Mutations in a nanobody designed against an EthD domain-containing protein

The target was an EthD domain-containing protein from Actinomycetes.

Target sequence: MYRMTVIYDHPDDPEAFLRHYREVHAVLTSKMPKLRSYQWGVCEMPDGSTPPHFVVATLDWASKDDALAAMQSPEGQAGAADLGGFTEPDKVRLVFSELTDAV

Starting nanobody, numbered sequentially along the chain: EVKLVESGGGLVQPGGSLRLSCAASGSLSRLAAVGWYRQTPGKQRDLVADITRDGTTNYGDSVKGRFTISRDNTKNTVYLQMNSLKPEDTAVYYCYGIDSLYLFYWGQGTQVTVSS

Folding the sequences together gives this model.
């Protein structure tokens, strides 16, 4: 299992961010080929303090090759191209991991 | 790595036109989108226009109908035709690109000034 994690910093307008993300971005991104799971959430700290990031999304594929092919597909390109619609370039980070089961 | 270099900025009267160019040192086909943001002093950058790898165009509301983005794959260059320019279009215009790994590429900017 191969995971792309997308980390979004706090936007100037959180409601506009969530509206666009839910109505446009997530729809575009969900069309990527061979996607096994796609989940996202508004970040929180258990003690109620302000988290360091606003939203985290995780996308899983069966393999790295599937993930890379999906990101280069027309659907993956459309997702990347949509980022300017709800966030800024300096407010987005990606990390990738090969998932290892703890047990 | 992709380097982006803008050209074509300058001083123009209201109602005038300018054409901006953005030349890429790498292949434009590596970018999911390429286009322009603009920035006035003390404000964040605003999307002006971009064009996706498959040719889909997107425009900011304030420029829709006046600006046209296009690309020339043989010259590895993106163009912004700016017509009916207004004083509020005065800004530094930055060419930008984003690849499918969400890496952003920025030019150094070109000044556009619209005044009498």
């Amino acid at each position: 299992m191969y995971r792309m994690t997308v980390i979004y910093d706090h936007p100037d307008d959180p409601e506009a961010f969530l509206r666009h993300y839910r109505e446009v971005h997530a729809v575009l991104t969900s069309k990527m080929p061979k996607l096994r799971s796609y989940q996202w959430g508004v970040c929180e700290m258990p003690d109620g303090s302000t988290p360091p990031h606003f939203v985290v999304a995780t996308l899983d594929w069966a393999s790295k090759d599937d993930a890379l092919a999906a990101m280069q597909s027309p659907e993956g390109q459309a997702g990347a191209a949509d980022l300017g619609g709800f966030t800024e370039p300096d407010k987005v980070r990606l990390v990738f991991s090969e998932l290892t089961d703890a047990v | 790595e992709v380097k982006l270099v803008e050209s074509g900025g300058g001083l123009v009267q209201p109602g005038g036109s300018l054409r901006l160019s953005c030349a890429a040192s790498g292949s434009l086909s590596r970018l999911a989108a390429v286009g322009w943001y603009r920035q006035t002093p003390g404000k964040q950058r605003d999307l002006v226009a971009d064009i996706t790898r498959d040719g889909t165009t997107n425009y900011g509301d304030s420029v829709k109908g006046r600006f046209t983005i296009s690309r020339d794959n043989t010259k590895n260059t993106v163009y912004l035709q700016m017509n009916s320019l207004k004083p509020e279009d005065t800004a530094v215009y930055y060419c930008y690109g984003i690849d499918s790994l969400y890496l952003f590429y920025w030019g150094q900017g070109t000044q556009v000034t619209v005044s009498s």

All structures and binding changes described here were predicted by computer, and none was measured experimentally.

(1) The first mutant had arginine in place of the binder's Asp99, in CDR3. The starting design had no reliable pose, so no contacts could be assigned to the aspartate. The charge reversal was predicted to be harmful. The pose stayed uncertain, and the starting design remained the running best.

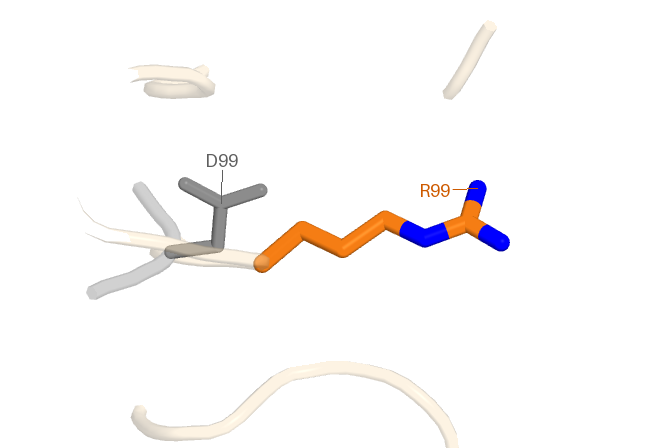
Arginine in place of Asp99, with no target residue near enough to draw; close-ups show the old side chain in gray, the new one in orange and target residues in blue. These views use one predicted model apiece and draw its polar contacts as dashes; the description keeps to bonds found in a majority of the models.

(2) Tyrosine was put in place of Ala33, a CDR1 residue with no established target partner. This mutant underperformed the running best in silico. The larger ring brought no dependable binding mode, leaving no contacts to explain the result.

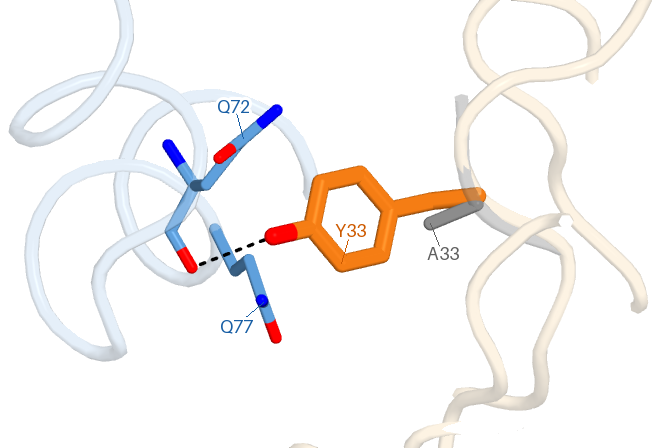
Tyrosine in place of Ala33, with the old binder laid onto the new pose and target Gln72 and Gln77 drawn.

(3) The neighboring CDR1 position received arginine in place of Ala32, whose contacts were also unknown. Predicted affinity was lower. The long, charged side chain left the nanobody's placement unresolved, and the alanine was kept.

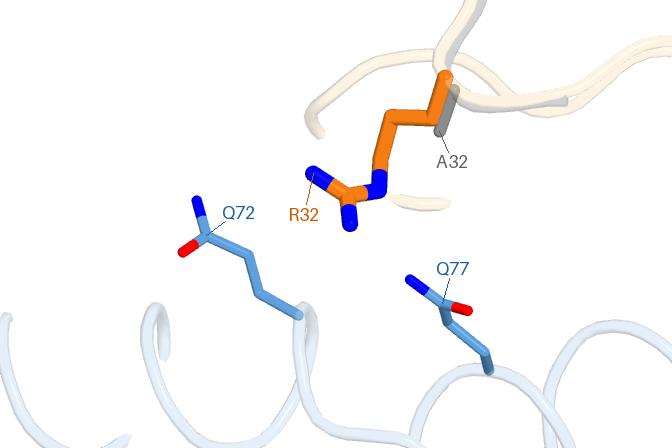
Arginine in place of Ala32 near target Gln72 and Gln77, with the old binder laid onto the new pose.

(4) Glycine was introduced in place of Tyr102, in CDR3, which could not yet be placed reliably against the target. The mutation was expected to hurt. Glycine removes an aromatic surface and loosens the backbone, but with the pose still uncertain, neither effect could be identified as the cause.

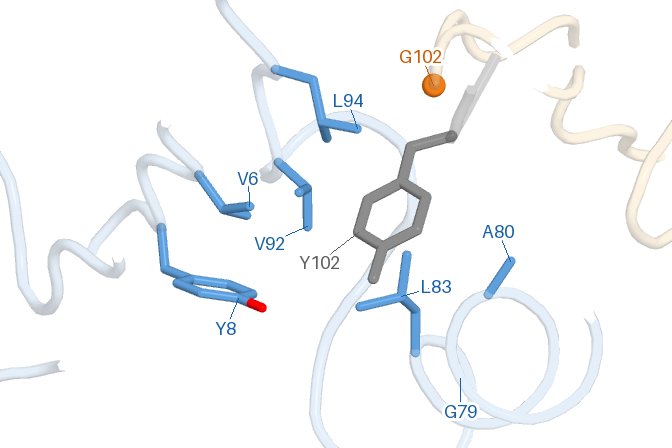
Glycine in place of Tyr102, with target residues including Val6, Ala80, Leu83 and Leu94.

(5) This mutant combined threonine in place of Ile98 with valine in place of Leu101, two CDR3 residues without assigned contacts. Together they were predicted to destabilize the complex. Both reduced hydrophobic bulk, but no trustworthy pose emerged and their effects could not be separated.

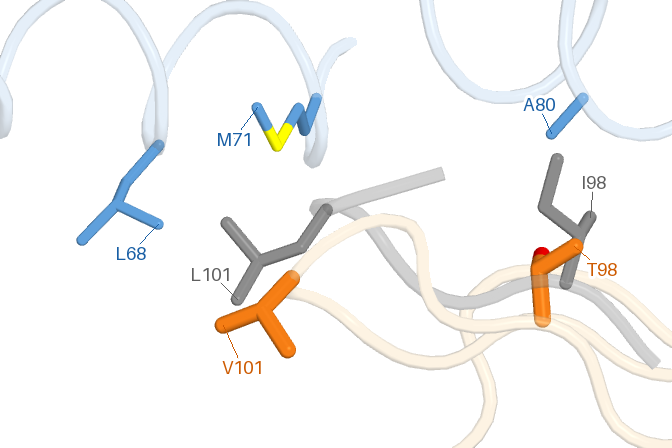
Threonine in place of Ile98 and valine in place of Leu101 near target Leu68, Met71 and Ala80, with the old binder laid onto the new pose.

(6) Tryptophan was tested in place of Asp99, which still had no known partner in CDR3's surroundings on the target. Predicted affinity fell, and the binding mode remained undefined. Neither a basic nor an aromatic replacement had outperformed the aspartate in silico, for reasons the structures did not reveal.

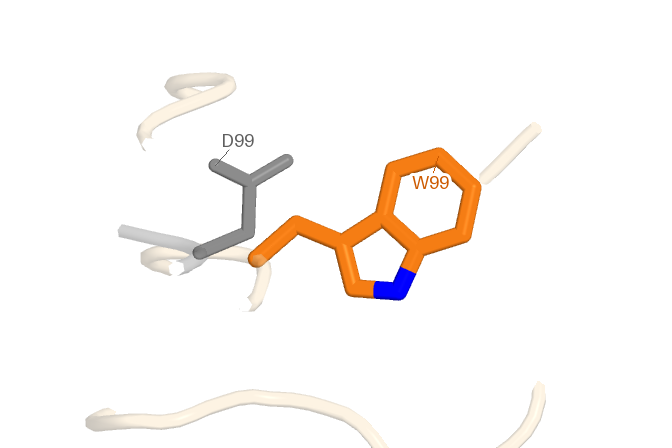
Tryptophan in place of Asp99, with no target residue close enough to draw.

(7) Phenylalanine was put in place of Leu31, a CDR1 residue with no dependable contacts in the starting design. The mutation was predicted to be helpful, and this mutant became the running best. The nanobody now had an interpretable pose, although Phe31 made no consistent contact with the target. An indirect effect on the shape of CDR1 was possible, but the contacts did not explain the gain.

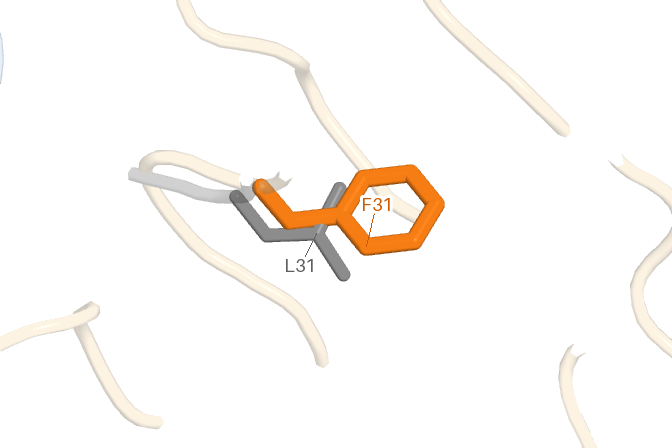
Phenylalanine in place of Leu31, with no target residue within drawing range.

(8) The next mutant carried tyrosine in place of Phe104, a CDR3 residue that lay against the target's Leu83, Pro89 and Leu94. Predicted affinity was much higher, making this the running best. Tyr104 retained only Pro89, while the binder's Leu101 reached target Met71 and Phe96, and its Tyr102 reached target Val6. Framework Tyr37 lost its contacts with target Gly84 and Glu88, including a hydrogen bond to the Gly84 backbone. The added hydroxyl may have moved the ring away from the target's leucines, letting CDR3 settle more fully on the hydrophobic surface.

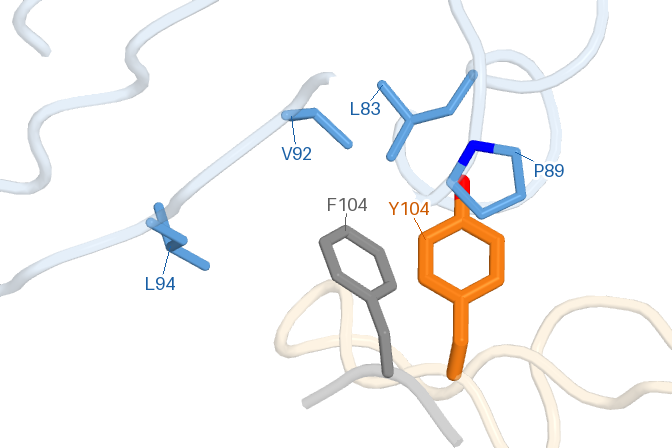
Tyrosine in place of Phe104, with target Leu83, Pro89, Val92 and Leu94.

(9) Two CDR2 mutations were made together: asparagine in place of Asp50, which had no lasting target contact, and isoleucine in place of Arg53, which rested on target Gln77. The pair was predicted to stabilize the complex and entered the running best. Asn50 formed a hydrogen bond to the backbone of target Ala81, and Ile53 kept the Gln77 contact. The binder's Ile98 gained target Ala80, while its Tyr102 lost target Val6 and Met71. The new hydrogen bond was a plausible source of the gain, though this mutant did not isolate it.

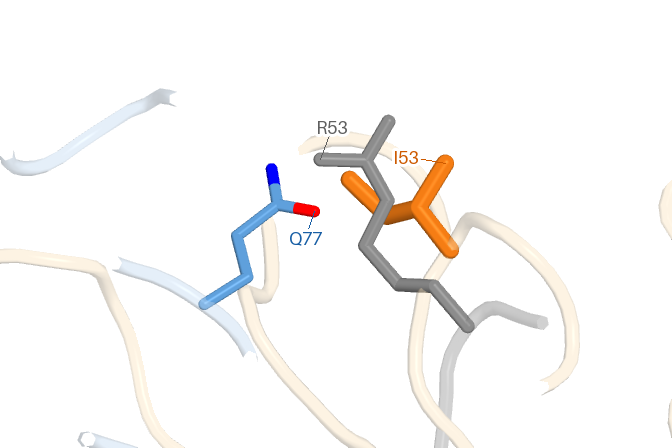
Isoleucine in place of Arg53, beside target Gln77.

(10) Glutamine was tried in place of Tyr102, whose CDR3 ring covered target Ala80, Leu83 and Leu94. The mutant underperformed in silico and was set aside. Gln102 kept both leucines but lost Ala80, and the binder's Ser100 picked up target Gln72. A flexible, polar side chain probably covered this nonpolar patch less well than the ring.

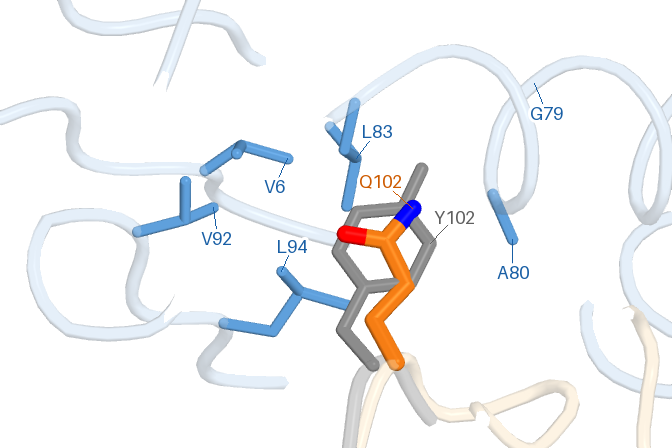
Glutamine in place of Tyr102, with target residues including Ala80, Leu83 and Leu94.

(11) Leucine in place of Ile98 was paired with phenylalanine in place of Tyr102. In the running best, both CDR3 residues touched target Ala80, and the tyrosine also met Leu83 and Leu94. The combination was predicted to be very harmful. Leu98 shifted to Leu83, while Phe102 kept the tyrosine's partners and added target Val6 and Val92. However, the binder's Ala33, Ser100 and Leu101 lost target Ala81, Met71 and Phe96, respectively. Extra packing at one position seemingly came at the expense of the wider fit, though neither mutation alone could be blamed.

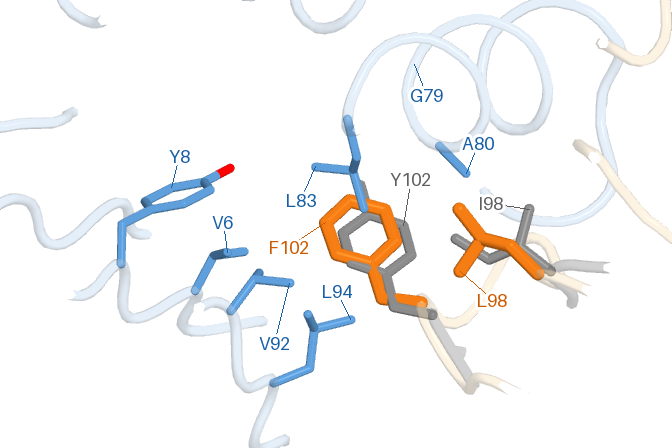
Leucine in place of Ile98 and phenylalanine in place of Tyr102, with target residues including Val6, Ala80, Leu83, Val92 and Leu94.

(12) This mutant had arginine in place of Ile53, restoring the original CDR2 residue, and asparagine in place of Ser100, in CDR3. The isoleucine had touched target Gln77, and the serine target Met71. Predicted affinity rose, and both mutations were carried forward. Arg53 hydrogen-bonded to the side chain and backbone of target Gln72, and it packed against Gln77 while bonding to it through its own backbone. The binder's Thr52 gained Gln77, and its Asp54 gained target Pro74 and a backbone hydrogen bond to Gln77. Asn100 stayed on Met71. The polar network around CDR2 offered a likely explanation, but a contribution from Asn100 could not be excluded.

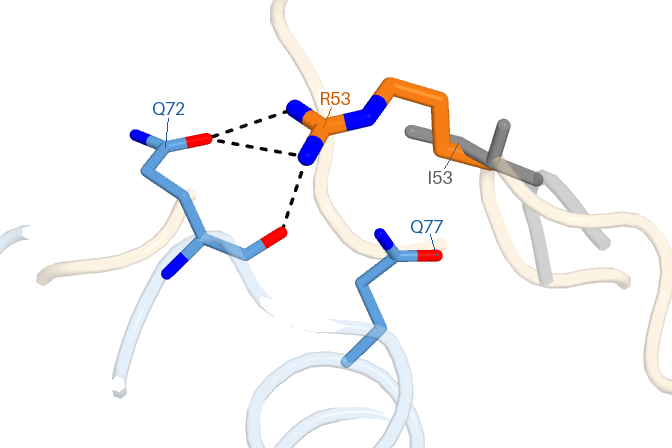
Arginine in place of Ile53, with target Gln72 and Gln77.

(13) Phenylalanine was placed in CDR2 in place of Thr52, which sat against target Gln77. The mutation was predicted to destabilize the complex severely. The mutant had no reliable pose, suggesting that the ring was too bulky for a position so close to the target helix.

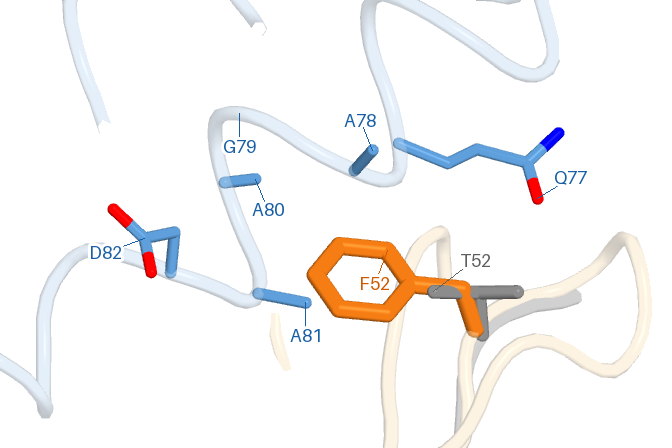
Phenylalanine in place of Thr52, laid onto the earlier design's pose beside target Gln77 through Asp82.

(14) Glutamine was introduced in place of Ile98, the CDR3 residue resting on target Ala80. Predicted affinity dropped sharply. Gln98 kept that contact and added a hydrogen bond to the Ala80 backbone, while the binder's Gln44 bonded to target Lys91 and its Asn100 touched target Gln72. In CDR2, however, Asn50 lost its packing on target Ala81 and Arg53 lost its bonds to Gln72. The new polar contacts apparently could not offset a disturbed CDR2 and the loss of a hydrophobic side chain.

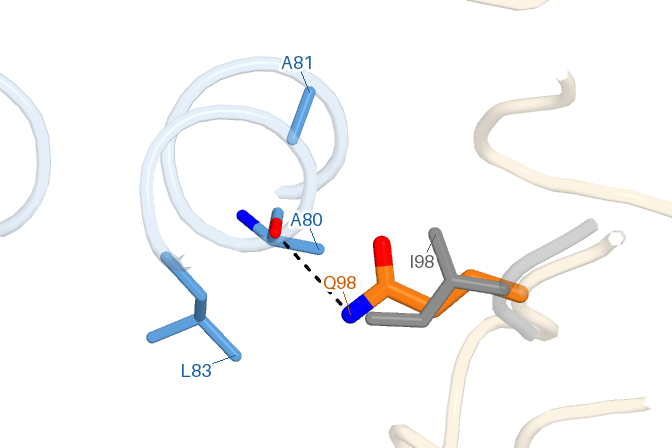
Glutamine in place of Ile98, with target Ala80, Ala81 and Leu83.

(15) Glutamate was tested in place of Ala33, which now packed against target Ala81 from CDR1. This was expected to hurt substantially. The nanobody could no longer be placed with confidence. A close fit between two alanines probably left little room for a longer side chain, and the target's nearby Asp82 may also have repelled the negative charge.

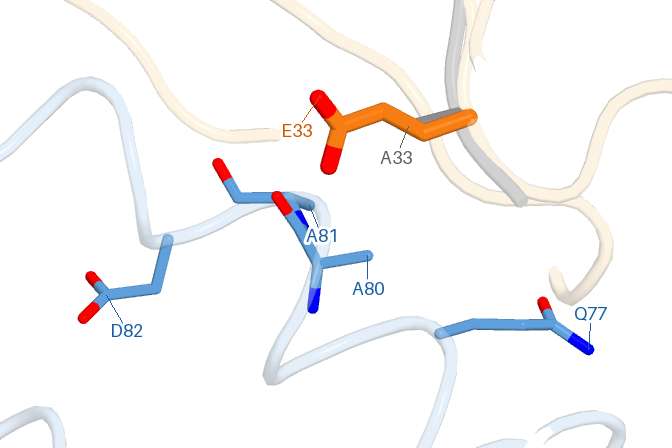
Glutamate in place of Ala33, laid onto the earlier design's pose with target Gln77, Ala80, Ala81 and Asp82.

(16) The original aspartate was put in place of Asn50, the CDR2 residue that packed on target Ala81 and hydrogen-bonded to its backbone. This mutant underperformed by a wide margin in silico. Asp50 only grazed Ala81, the binder's Thr52 lost target Gln77, and its Arg53 lost the bonds to target Gln72, although Tyr102 regained target Val6 and Met71. This single mutation isolated the predicted value of Asn50. Its amide can donate a hydrogen bond to a backbone carbonyl, which a carboxylate cannot, and that bond probably helped to anchor CDR2.

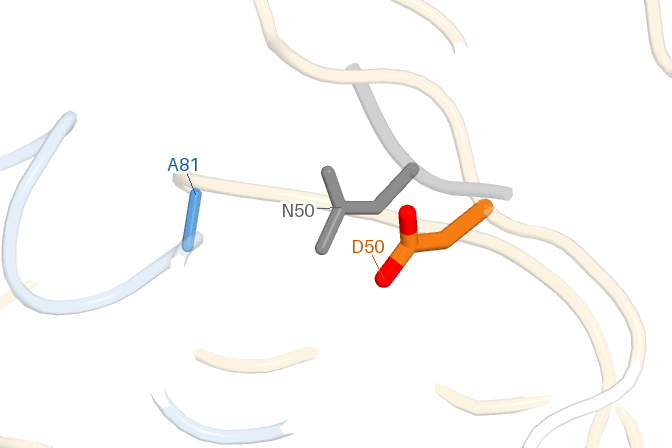
Aspartate in place of Asn50, beside target Ala81.

(17) Leucine in place of Ile98 was combined with serine in place of Tyr102. These CDR3 residues had shared target Ala80, with the tyrosine extending to Leu83 and Leu94. Predicted affinity was far lower. Leu98 stayed on Ala80, but Ser102 reached only Leu94. The binder's Asn100 gained target Gln72, while its Arg53 lost the bonds to that residue and its Asn50 lost packing on target Ala81. Removing the ring likely left the hydrophobic patch poorly covered, although the leucine's share of the loss remained unknown.

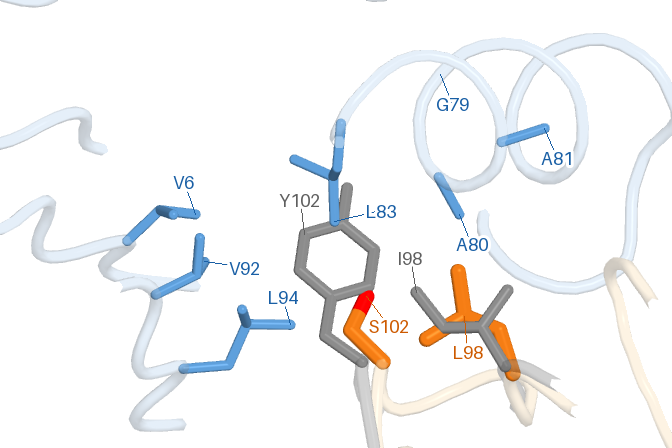
Leucine in place of Ile98 and serine in place of Tyr102, with target residues including Ala80, Ala81, Leu83 and Leu94.

(18) Isoleucine in place of Tyr102 accompanied glycine in place of Tyr104. The first CDR3 ring had covered target Ala80, Leu83 and Leu94, and the second target Pro89. The pair was predicted to be strongly harmful. Ile102 retained only Leu94, and Gly104 had no persistent contact. Framework Tyr37 returned to target Gly84 and Glu88, while the binder's Asn50, Thr52 and Arg53 lost contacts with target Ala81, Gln77 and Gln72, respectively. Losing both rings seemed to shift the whole nanobody, but their separate roles were not resolved.

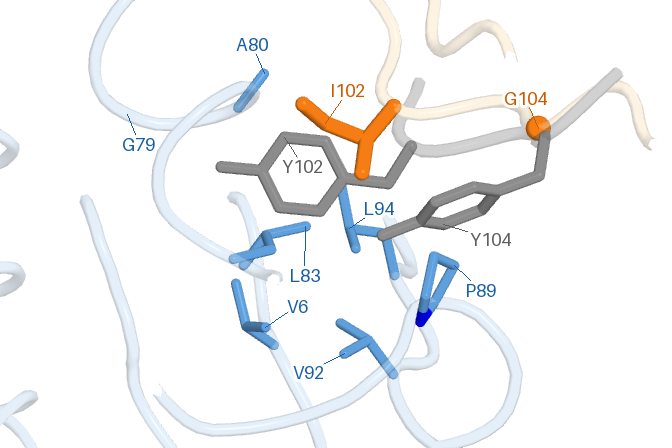
Isoleucine in place of Tyr102 and glycine in place of Tyr104, with target residues including Ala80, Leu83, Pro89 and Leu94.

Mutant 12 was the best design overall, with a confidently modelled interface and much higher predicted affinity than the starting nanobody. It differed from the start at Phe31, Asn50, Asn100 and Tyr104, with Arg53 restored.

Final sequence: EVKLVESGGGLVQPGGSLRLSCAASGSLSRFAAVGWYRQTPGKQRDLVANITRDGTTNYGDSVKGRFTISRDNTKNTVYLQMNSLKPEDTAVYYCYGIDNLYLYYWGQGTQVTVSS

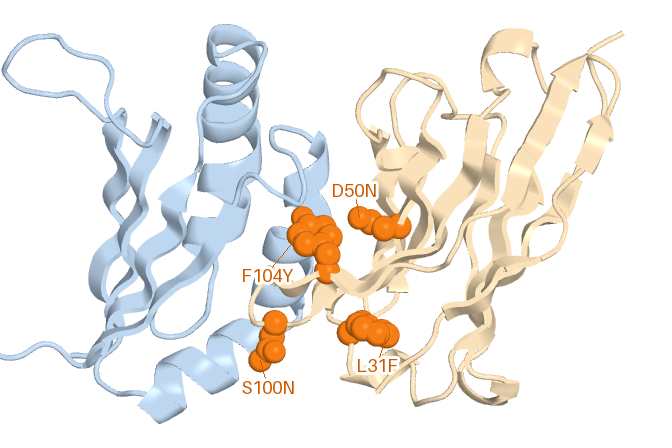
The final complex, with the target in pale blue, the binder in pale orange and the side chains that differ from the start as orange spheres.

On the target's helical surface, the predictions favored small binder residues and well-placed hydrogen-bond donors. These were alanine at position 33 and asparagine at 50 against target Ala81, a compact threonine at 52 against Gln77, and arginine at 53 reaching Gln72. The binder's Ala32 and Asp54 also met target Gln77. Phenylalanine was favored at position 31 despite making no steady contact.

On the adjoining hydrophobic surface, the predictions favored isoleucine at binder position 98 against target Ala80, tyrosine at 102 across Ala80, Leu83 and Leu94, and tyrosine at 104 against Pro89. The binder's Asn100 and Leu101 lay on target Met71 and Phe96. Framework residues completed the interface, with Tyr37 and Trp106 on target Pro89, Leu47 on Gly84, and Gln44 at Asp12 and Glu88.

The predictions argued against bulk at binder positions 33 and 52, negative charge at 33 and 50, glutamine at 98 or 102, and removal of the CDR3 rings. Added local contacts were not favored when they came with a looser fit elsewhere, particularly between CDR2 and the target's Gln72, Gln77 and Ala81.